Biochemist: The target is a thioesterase family protein from Synergistota, and the binder is a 64-residue minibinder.

Target sequence: MYHEIAISLRVRYSETDQMGIVYYANYLTWFEIGRTEYCRALGIPYTKWEEEGVLLPVVEASCRYLSPARYDDNLTVTTWVEEIKVSSMRFGYRIEREEDKKTLAEGTTRHAFVDKEGKLLRRKHPFYLWIQKLIEEK

Starting binder sequence: SPEEDATWNRFAADFGLQVALTFLGTTDEARARRELRENMVISRPGPDEVVVRVPLENLRRLLQ

A model of the two together, with the target as the first chain:
Amino acid sequence: MYHEIAISLRVRYSETDQMGIVYYANYLTWFEIGRTEYCRALGIPYTKWEEEGVLLPVVEASCRYLSPARYDDNLTVTTWVEEIKVSSMRFGYRIEREEDKKTLAEGTTRHAFVDKEGKLLRRKHPFYLWIQKLIEEK
Amino acid sequence: SPEEDATWNRFAADFGLQVALTFLGTTDEARARRELRENMVISRPGPDEVVVRVPLENLRRLLQ
Repeated sequence: MYHEIAISLRVRYSETDQMGIVYYANYLTWFEIGRTEYCRALGIPYTKWEEEGVLLPVVEASCRYLSPARYDDNLTVTTWVEEIKVSSMRFGYRIEREEDKKTLAEGTTRHAFVDKEGKLLRRKHPFYLWIQKLIEEK
Repeated sequence: SPEEDATWNRFAADFGLQVALTFLGTTDEARARRELRENMVISRPGPDEVVVRVPLENLRRLLQ
């Protein structure tokens, strides 16, 4: 069982086309909001990672589009860590419409751990052990 | 089907561009589209799914 963090948001007019359907690129933005709040809720916001010299570029992203989101929908964005390795980690995401509990999208992002020069980290950083314990404890 | 392929192409293009912009830390869409085309991989593992990946051999160059 994953440790999950959920947040709520409402689809804004600027996120939709003339027919009120959400532009596809916004799902990646919603994933970003989810993982940002995930790390914040764990007490390790992204600014703390940067202070420790760990950068987290996205190196893989996936999205499965199951049903459209529309202007003024209330969404729950649920985020978890699916996997952590020495040099990378993967977040999982689920987006649900609150009104009917319908799953609208699912996805993942994988993040490489790199230093400020862009070199892949090949040893366990402090947050690796913290997150590994979290996902192992179920 | 042609309709499903057209829909997939829109999804892949929109999602891929946003991944590229995020990865590069830029708002320069022309650069992001070029890097996506040249240094990233887009695939469709299922009818409703798009994946964008940066091969590890390209990672350091793209971060410079």

Where does the binder sit?

Structural biologist: Along a target strand running from Val59 to Tyr65, which pairs with the binder's second strand through backbone hydrogen bonds. The binder's first helix lies against a helical patch of the target containing Tyr24, Ala25 and Leu28, and its third helix meets the target loops around Pro57 and Gly118. All structures and affinity changes here are computed predictions, not measurements.

Biochemist: What does Q18W do in the first helix?

Structural biologist: Predicted affinity stays about the same. The binder's Gln18 rests against target Ala25 and Leu28, whereas tryptophan keeps only Leu28, and binder Val19 loses its own contact with that leucine. The large ring seems to be accommodated without adding anything, so the starting design remains the running best.

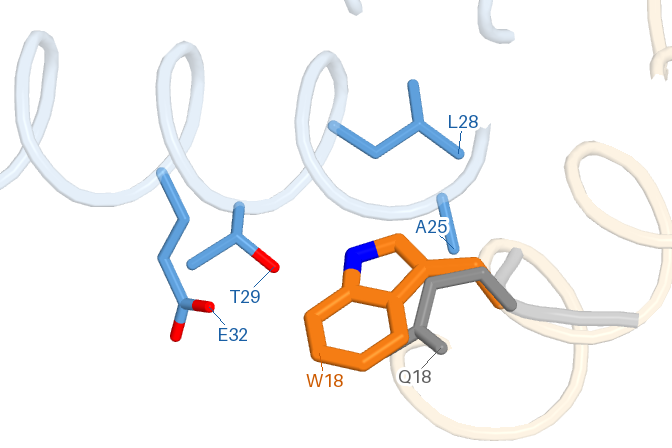
Q18W is shown near target Ala25, Leu28, Thr29 and Glu32, with the old side chain gray, the new one orange and target residues blue. These views use one predicted model apiece and draw its polar contacts as dashes; the description keeps to bonds found in a majority of the models.

Biochemist: And E49T, in the second strand?

Structural biologist: Predicted affinity decreases. Binder Glu49 lies against target Arg64, while the mutant cannot be placed reliably on the target. Removing a negative charge beside an arginine might matter in this sequence, but there are no trustworthy new contacts to support that idea.

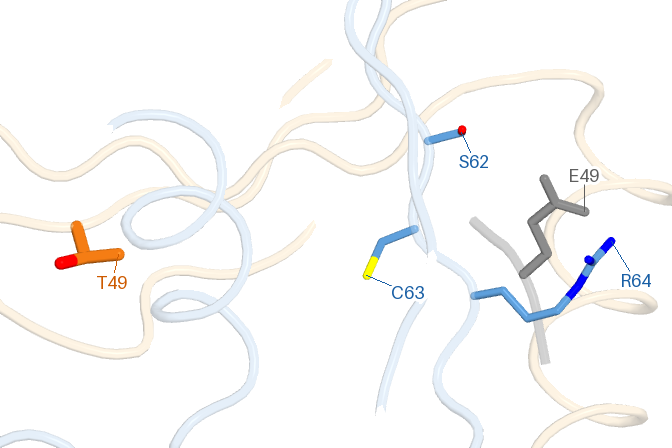
E49T is overlaid on the earlier design's pose, beside target Ser62, Cys63 and Arg64.

Biochemist: How does F11L fare in the first helix?

Structural biologist: It leaves predicted affinity essentially unchanged. Leucine touches target Tyr24 and Tyr65 just as phenylalanine does, which suggests that an aromatic ring is not required to fill this space. The starting design stays in place.

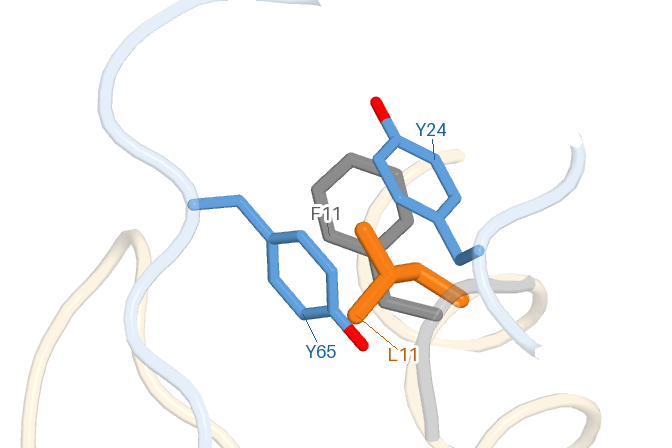
F11L is shown with target Tyr24 and Tyr65.

Biochemist: What about V52F, in the second strand?

Structural biologist: There is no appreciable change in predicted affinity. The backbone hydrogen bond to target Ala61 survives, and the ring adds contact with target Glu60. Elsewhere, binder Phe15, Gln18 and Val51 lose touch with target Cys63, Leu28 and Glu60, respectively. The gain and losses may cancel, and the mutation is not kept.

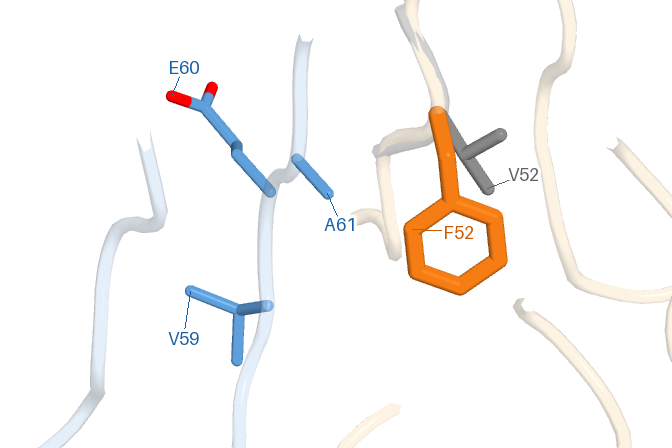
V52F appears alongside target Val59, Glu60 and Ala61.

Biochemist: What happens with F11R+E49T?

Structural biologist: Predicted affinity increases, and this mutant becomes the running best. Binder Arg11 still lies against target Tyr24 and Tyr65, and now hydrogen bonds to Tyr24. Arginine can do both because it has a long hydrocarbon stem and a polar tip. Binder Thr49 keeps the contact with target Arg64, and binder Trp8 gains one with target Tyr65.

Since E49T alone is unfavorable, Arg11 appears to help when Thr49 is present. Whether it would help as much beside the original glutamate is unknown.

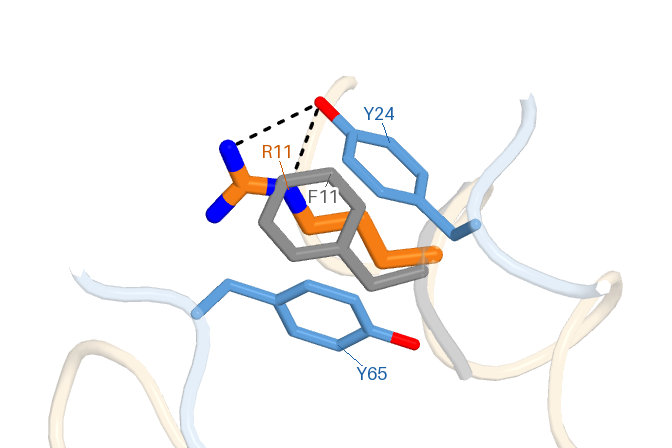
The F11R mutation is shown with target Tyr24 and Tyr65.

Biochemist: On that background, what does D48F do in the loop before the second strand?

Structural biologist: It decreases predicted affinity. In the running best, binder Asp48 touches target Arg64 and forms a salt bridge with it. Phenylalanine gives up both interactions and leans on target Tyr65, keeping the backbone hydrogen bond to that residue. The ring apparently makes a poor replacement for a small acidic side chain.

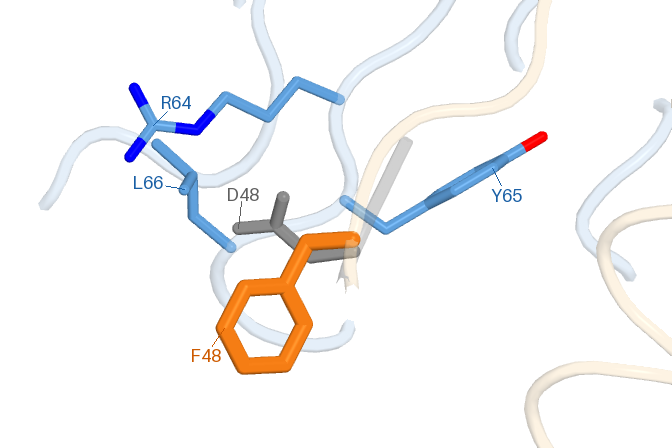
D48F is shown near target Arg64, Tyr65 and Leu66.

Biochemist: And R53N, further along the strand?

Structural biologist: Predicted affinity decreases sharply. Binder Arg53 lies against target Glu60, and with asparagine there is no dependable bound arrangement. A long, positive side chain plausibly suits that acidic neighbor better than a short, neutral one, and asparagine is also a poor strand former.

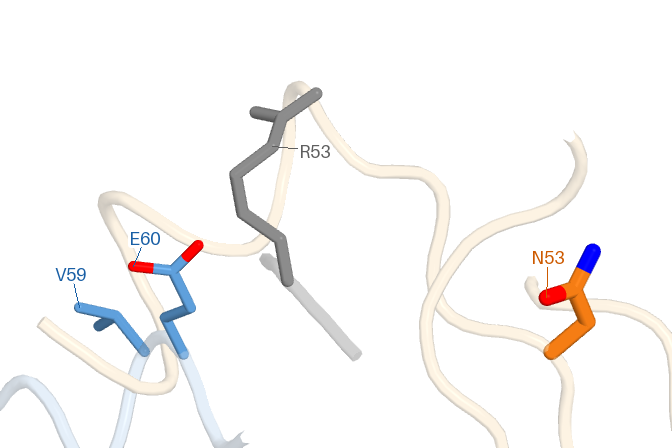
R53N is superimposed on the earlier design's pose, next to target Val59 and Glu60.

Biochemist: What comes of A13S, in the first helix?

Structural biologist: A large increase in predicted affinity, making this the running best. Neither alanine nor serine at this position makes a consistent contact with the target. The mutant even loses the contact between binder Trp8 and target Tyr65, along with the hydrogen bond from binder Arg11 to target Tyr24. The contacts do not explain the gain.

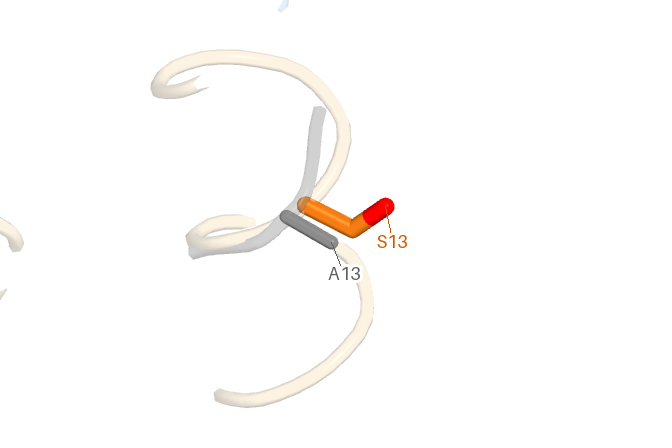
A13S is shown with no target residue close enough to be drawn.

Biochemist: With Ser13 carried forward, how does Q18I do?

Structural biologist: Predicted affinity decreases greatly. Binder Gln18 sits against target Ala25 and Leu28, but the isoleucine mutant has no reliable placement. Tryptophan is tolerated here in the starting design, so size alone is an unlikely cause. Branching close to the backbone may fit this helical position badly.

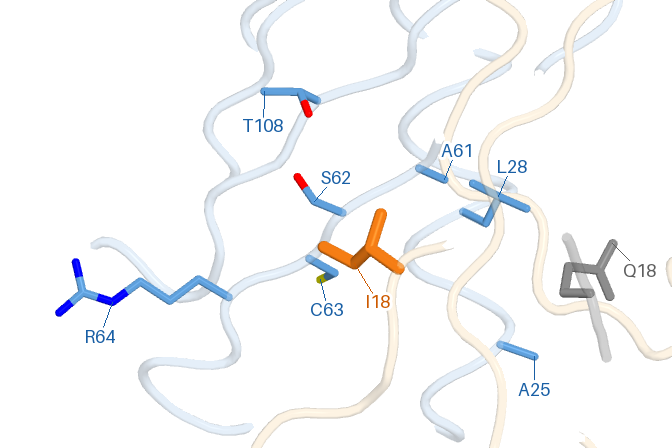
Q18I is laid onto the earlier design's pose, with nearby target residues including Ala25, Leu28, Ala61 and Cys63.

Biochemist: What about F23L, in the same helix?

Structural biologist: Predicted affinity increases, and the mutation joins the running best. Binder Phe23 rests on target Pro57, whereas leucine only grazes Pro57 and Val58. Meanwhile binder Arg60, in the third helix, gains a hydrogen bond to the backbone of target Glu117. The smaller side chain may let the binder settle differently against these loops.

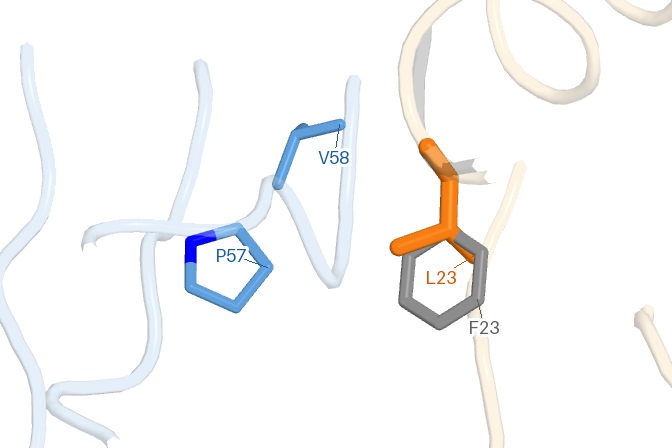
F23L is shown beside target Pro57 and Val58.

Biochemist: And D14N, also in the first helix?

Structural biologist: Predicted affinity holds about level. Binder Asp14 touches target Tyr24 and Ala25, and asparagine keeps those contacts while adding hydrogen bonds to the backbone of both. The new bonds may simply replace bonds to water, with little net benefit. Asp14 stays.

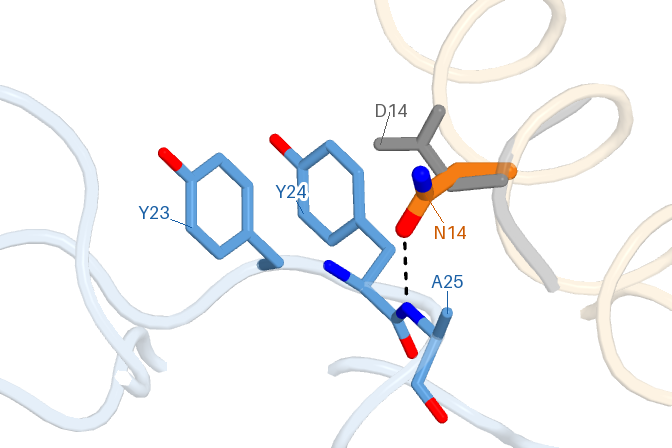
D14N appears with target Tyr23, Tyr24 and Ala25.

Biochemist: Back in the loop, what does D48N do?

Structural biologist: It brings a large decrease in predicted affinity. Both residues make the same backbone hydrogen bond with target Tyr65, and Asp48 has no steady salt bridge in this running best, so a broken bridge is not an evident cause.

The differences lie in the first helix. Binder Arg11 leaves target Tyr65, and binder Asp14 leaves target Tyr24 and Ala25. Binder Trp8 regains its contact with Tyr65 and Arg11 its hydrogen bond to Tyr24, apparently without compensating. Losing the charge may shift how the binder sits.

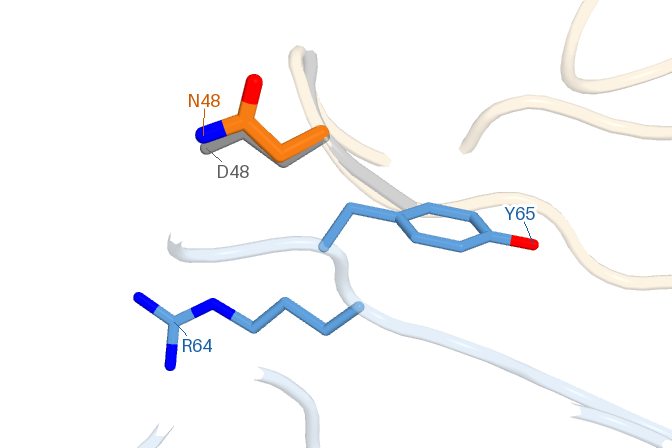
D48N is shown next to target Arg64 and Tyr65.

Biochemist: How does R60N fare in the third helix?

Structural biologist: Predicted affinity decreases steeply. Binder Arg60 hydrogen bonds to the backbone of target Glu117 and lies along Gly118 and Lys119, while the shorter asparagine only brushes Glu117 and Gly118. Binder Asp14 again loses target Tyr24 and Ala25.

There are gains too: binder Arg11 bonds to target Tyr24, and binder Leu23 and Leu63 reach target Pro57 and Val114, respectively. The losses at both patches may together outweigh them.

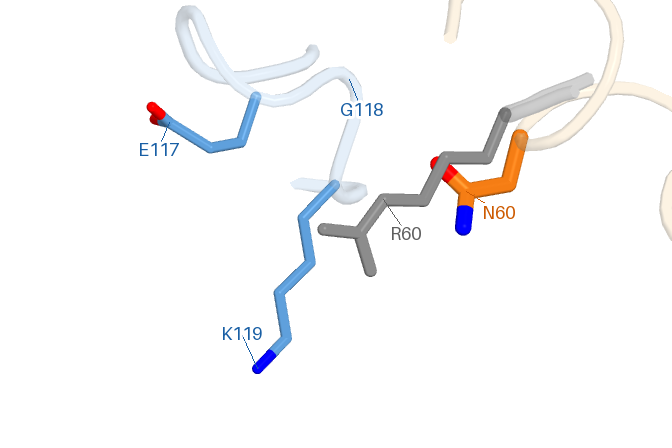
R60N is shown near target Glu117, Gly118 and Lys119.

Biochemist: What is the effect of R11V?

Structural biologist: Predicted affinity decreases by a wide margin. Valine still touches target Tyr24 and Tyr65, but binder Asp14 loses target Tyr24 and Ala25, and binder Arg60 loses target Lys119. New contacts from binder Trp8 to target Tyr65 and binder Leu63 to target Val114 do not seem to make up for this. Phenylalanine, leucine and arginine all reach further than valine and suit a helix better, which may be what this position needs.

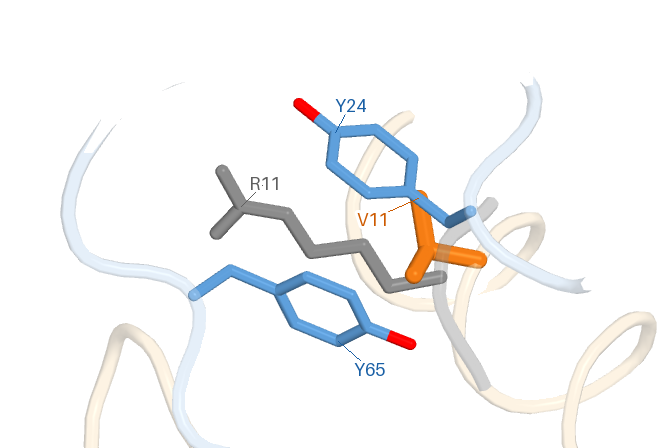
R11V appears beside target Tyr24 and Tyr65.

Biochemist: What about D48E+V54E, in the loop and second strand?

Structural biologist: The pair strongly decreases predicted affinity. Both positions keep their backbone hydrogen bonds, to target Tyr65 and Val59 respectively, but binder Glu54 lacks the packing that Val54 makes against Val59. Binder Arg60 also loses its bond to target Glu117 and its contact with Lys119. Putting a charge against a hydrophobic residue is a plausible cost, although the effects of the two mutations cannot be separated.

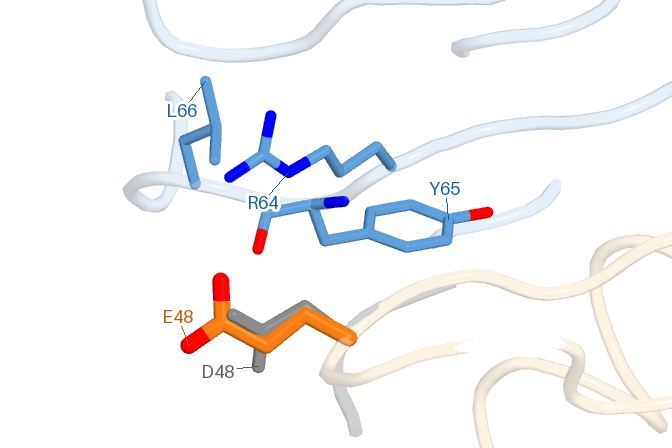
The D48E mutation is shown with target Arg64, Tyr65 and Leu66.

Biochemist: And R60V?

Structural biologist: Predicted affinity is about the same, so the running best keeps Arg60. Valine gives up the hydrogen bond to target Glu117 and the contact with Lys119, and only skims Gly118. However, binder Thr22 and Leu23 now meet target Val58, and binder Leu63 meets target Val114.

This packing may compensate, and binder Asp14 keeps the contacts that it loses with R60N. The arginine's hydrogen bond therefore looks dispensable.

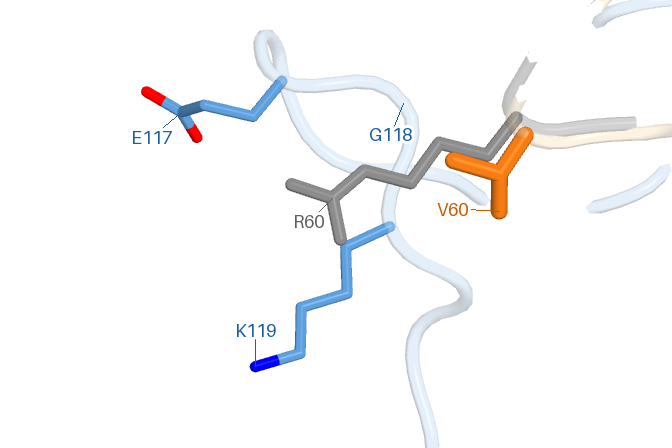
R60V is shown alongside target Glu117, Gly118 and Lys119.

Biochemist: What does V52R do in the second strand?

Structural biologist: Predicted affinity decreases sharply. Binder Val52 shares a backbone hydrogen bond with target Ala61, and the arginine mutant cannot be positioned with any certainty. Since phenylalanine is tolerated in the starting design, charge seems a likelier problem than bulk.

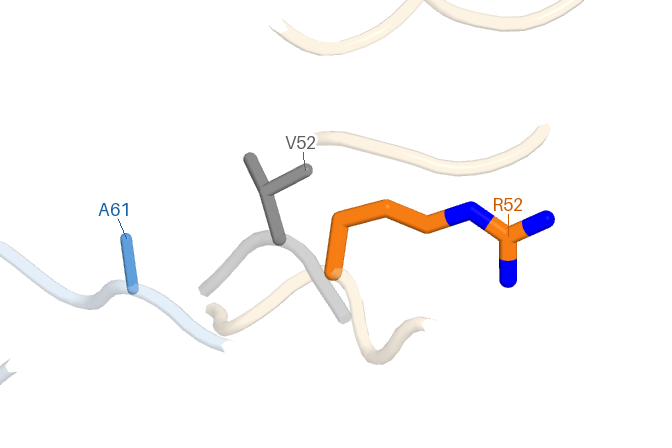
V52R is shown with target Ala61.

Biochemist: Which design ranks best overall?

Structural biologist: The one carrying F11R+A13S+F23L+E49T, whose predicted affinity is far above that of the start.

Its sequence: SPEEDATWNRRASDFGLQVALTLLGTTDEARARRELRENMVISRPGPDTVVVRVPLENLRRLLQ

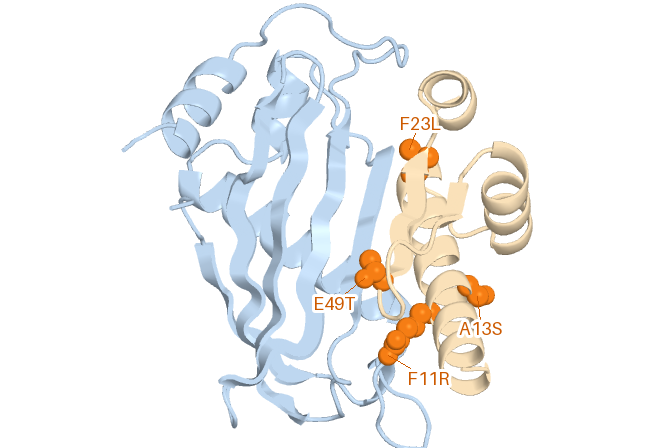
The whole final complex is shown with the target pale blue, the binder pale orange and the side chains that differ from the start as orange spheres.

Biochemist: So what does this target want from a binder?

Structural biologist: The predictions favor a paired strand with helices packed alongside it. The backbones of binder Asp48, Val50, Val52 and Val54 bond to target Tyr65, Cys63, Ala61 and Val59. Along that stretch, they favor aspartate at 48, a hydrophobic residue at 52 and probably 54, and arginine at 53 beside target Glu60. Threonine at 49 is supported only together with Arg11.

In the first helix, they favor a long side chain at 11 against the target's tyrosines, aspartate or asparagine at 14, and glutamine at 18, where tryptophan is also tolerated. Binder Phe15 and Val19 cover target Leu28, while Leu59 and Leu63 in the third helix meet target Val59 and Pro57, though none of these is varied. Leucine is preferred to phenylalanine at 23, and serine to alanine at 13, the latter for no visible reason. Position 60 accepts arginine or valine.

The predictions argue against asparagine at 48, 53 or 60, phenylalanine at 48, valine at 11, isoleucine at 18, arginine at 52, and glutamates at 48 and 54 together. An extra hydrogen bond does not by itself increase predicted affinity, so each mutation needs judging across the whole interface.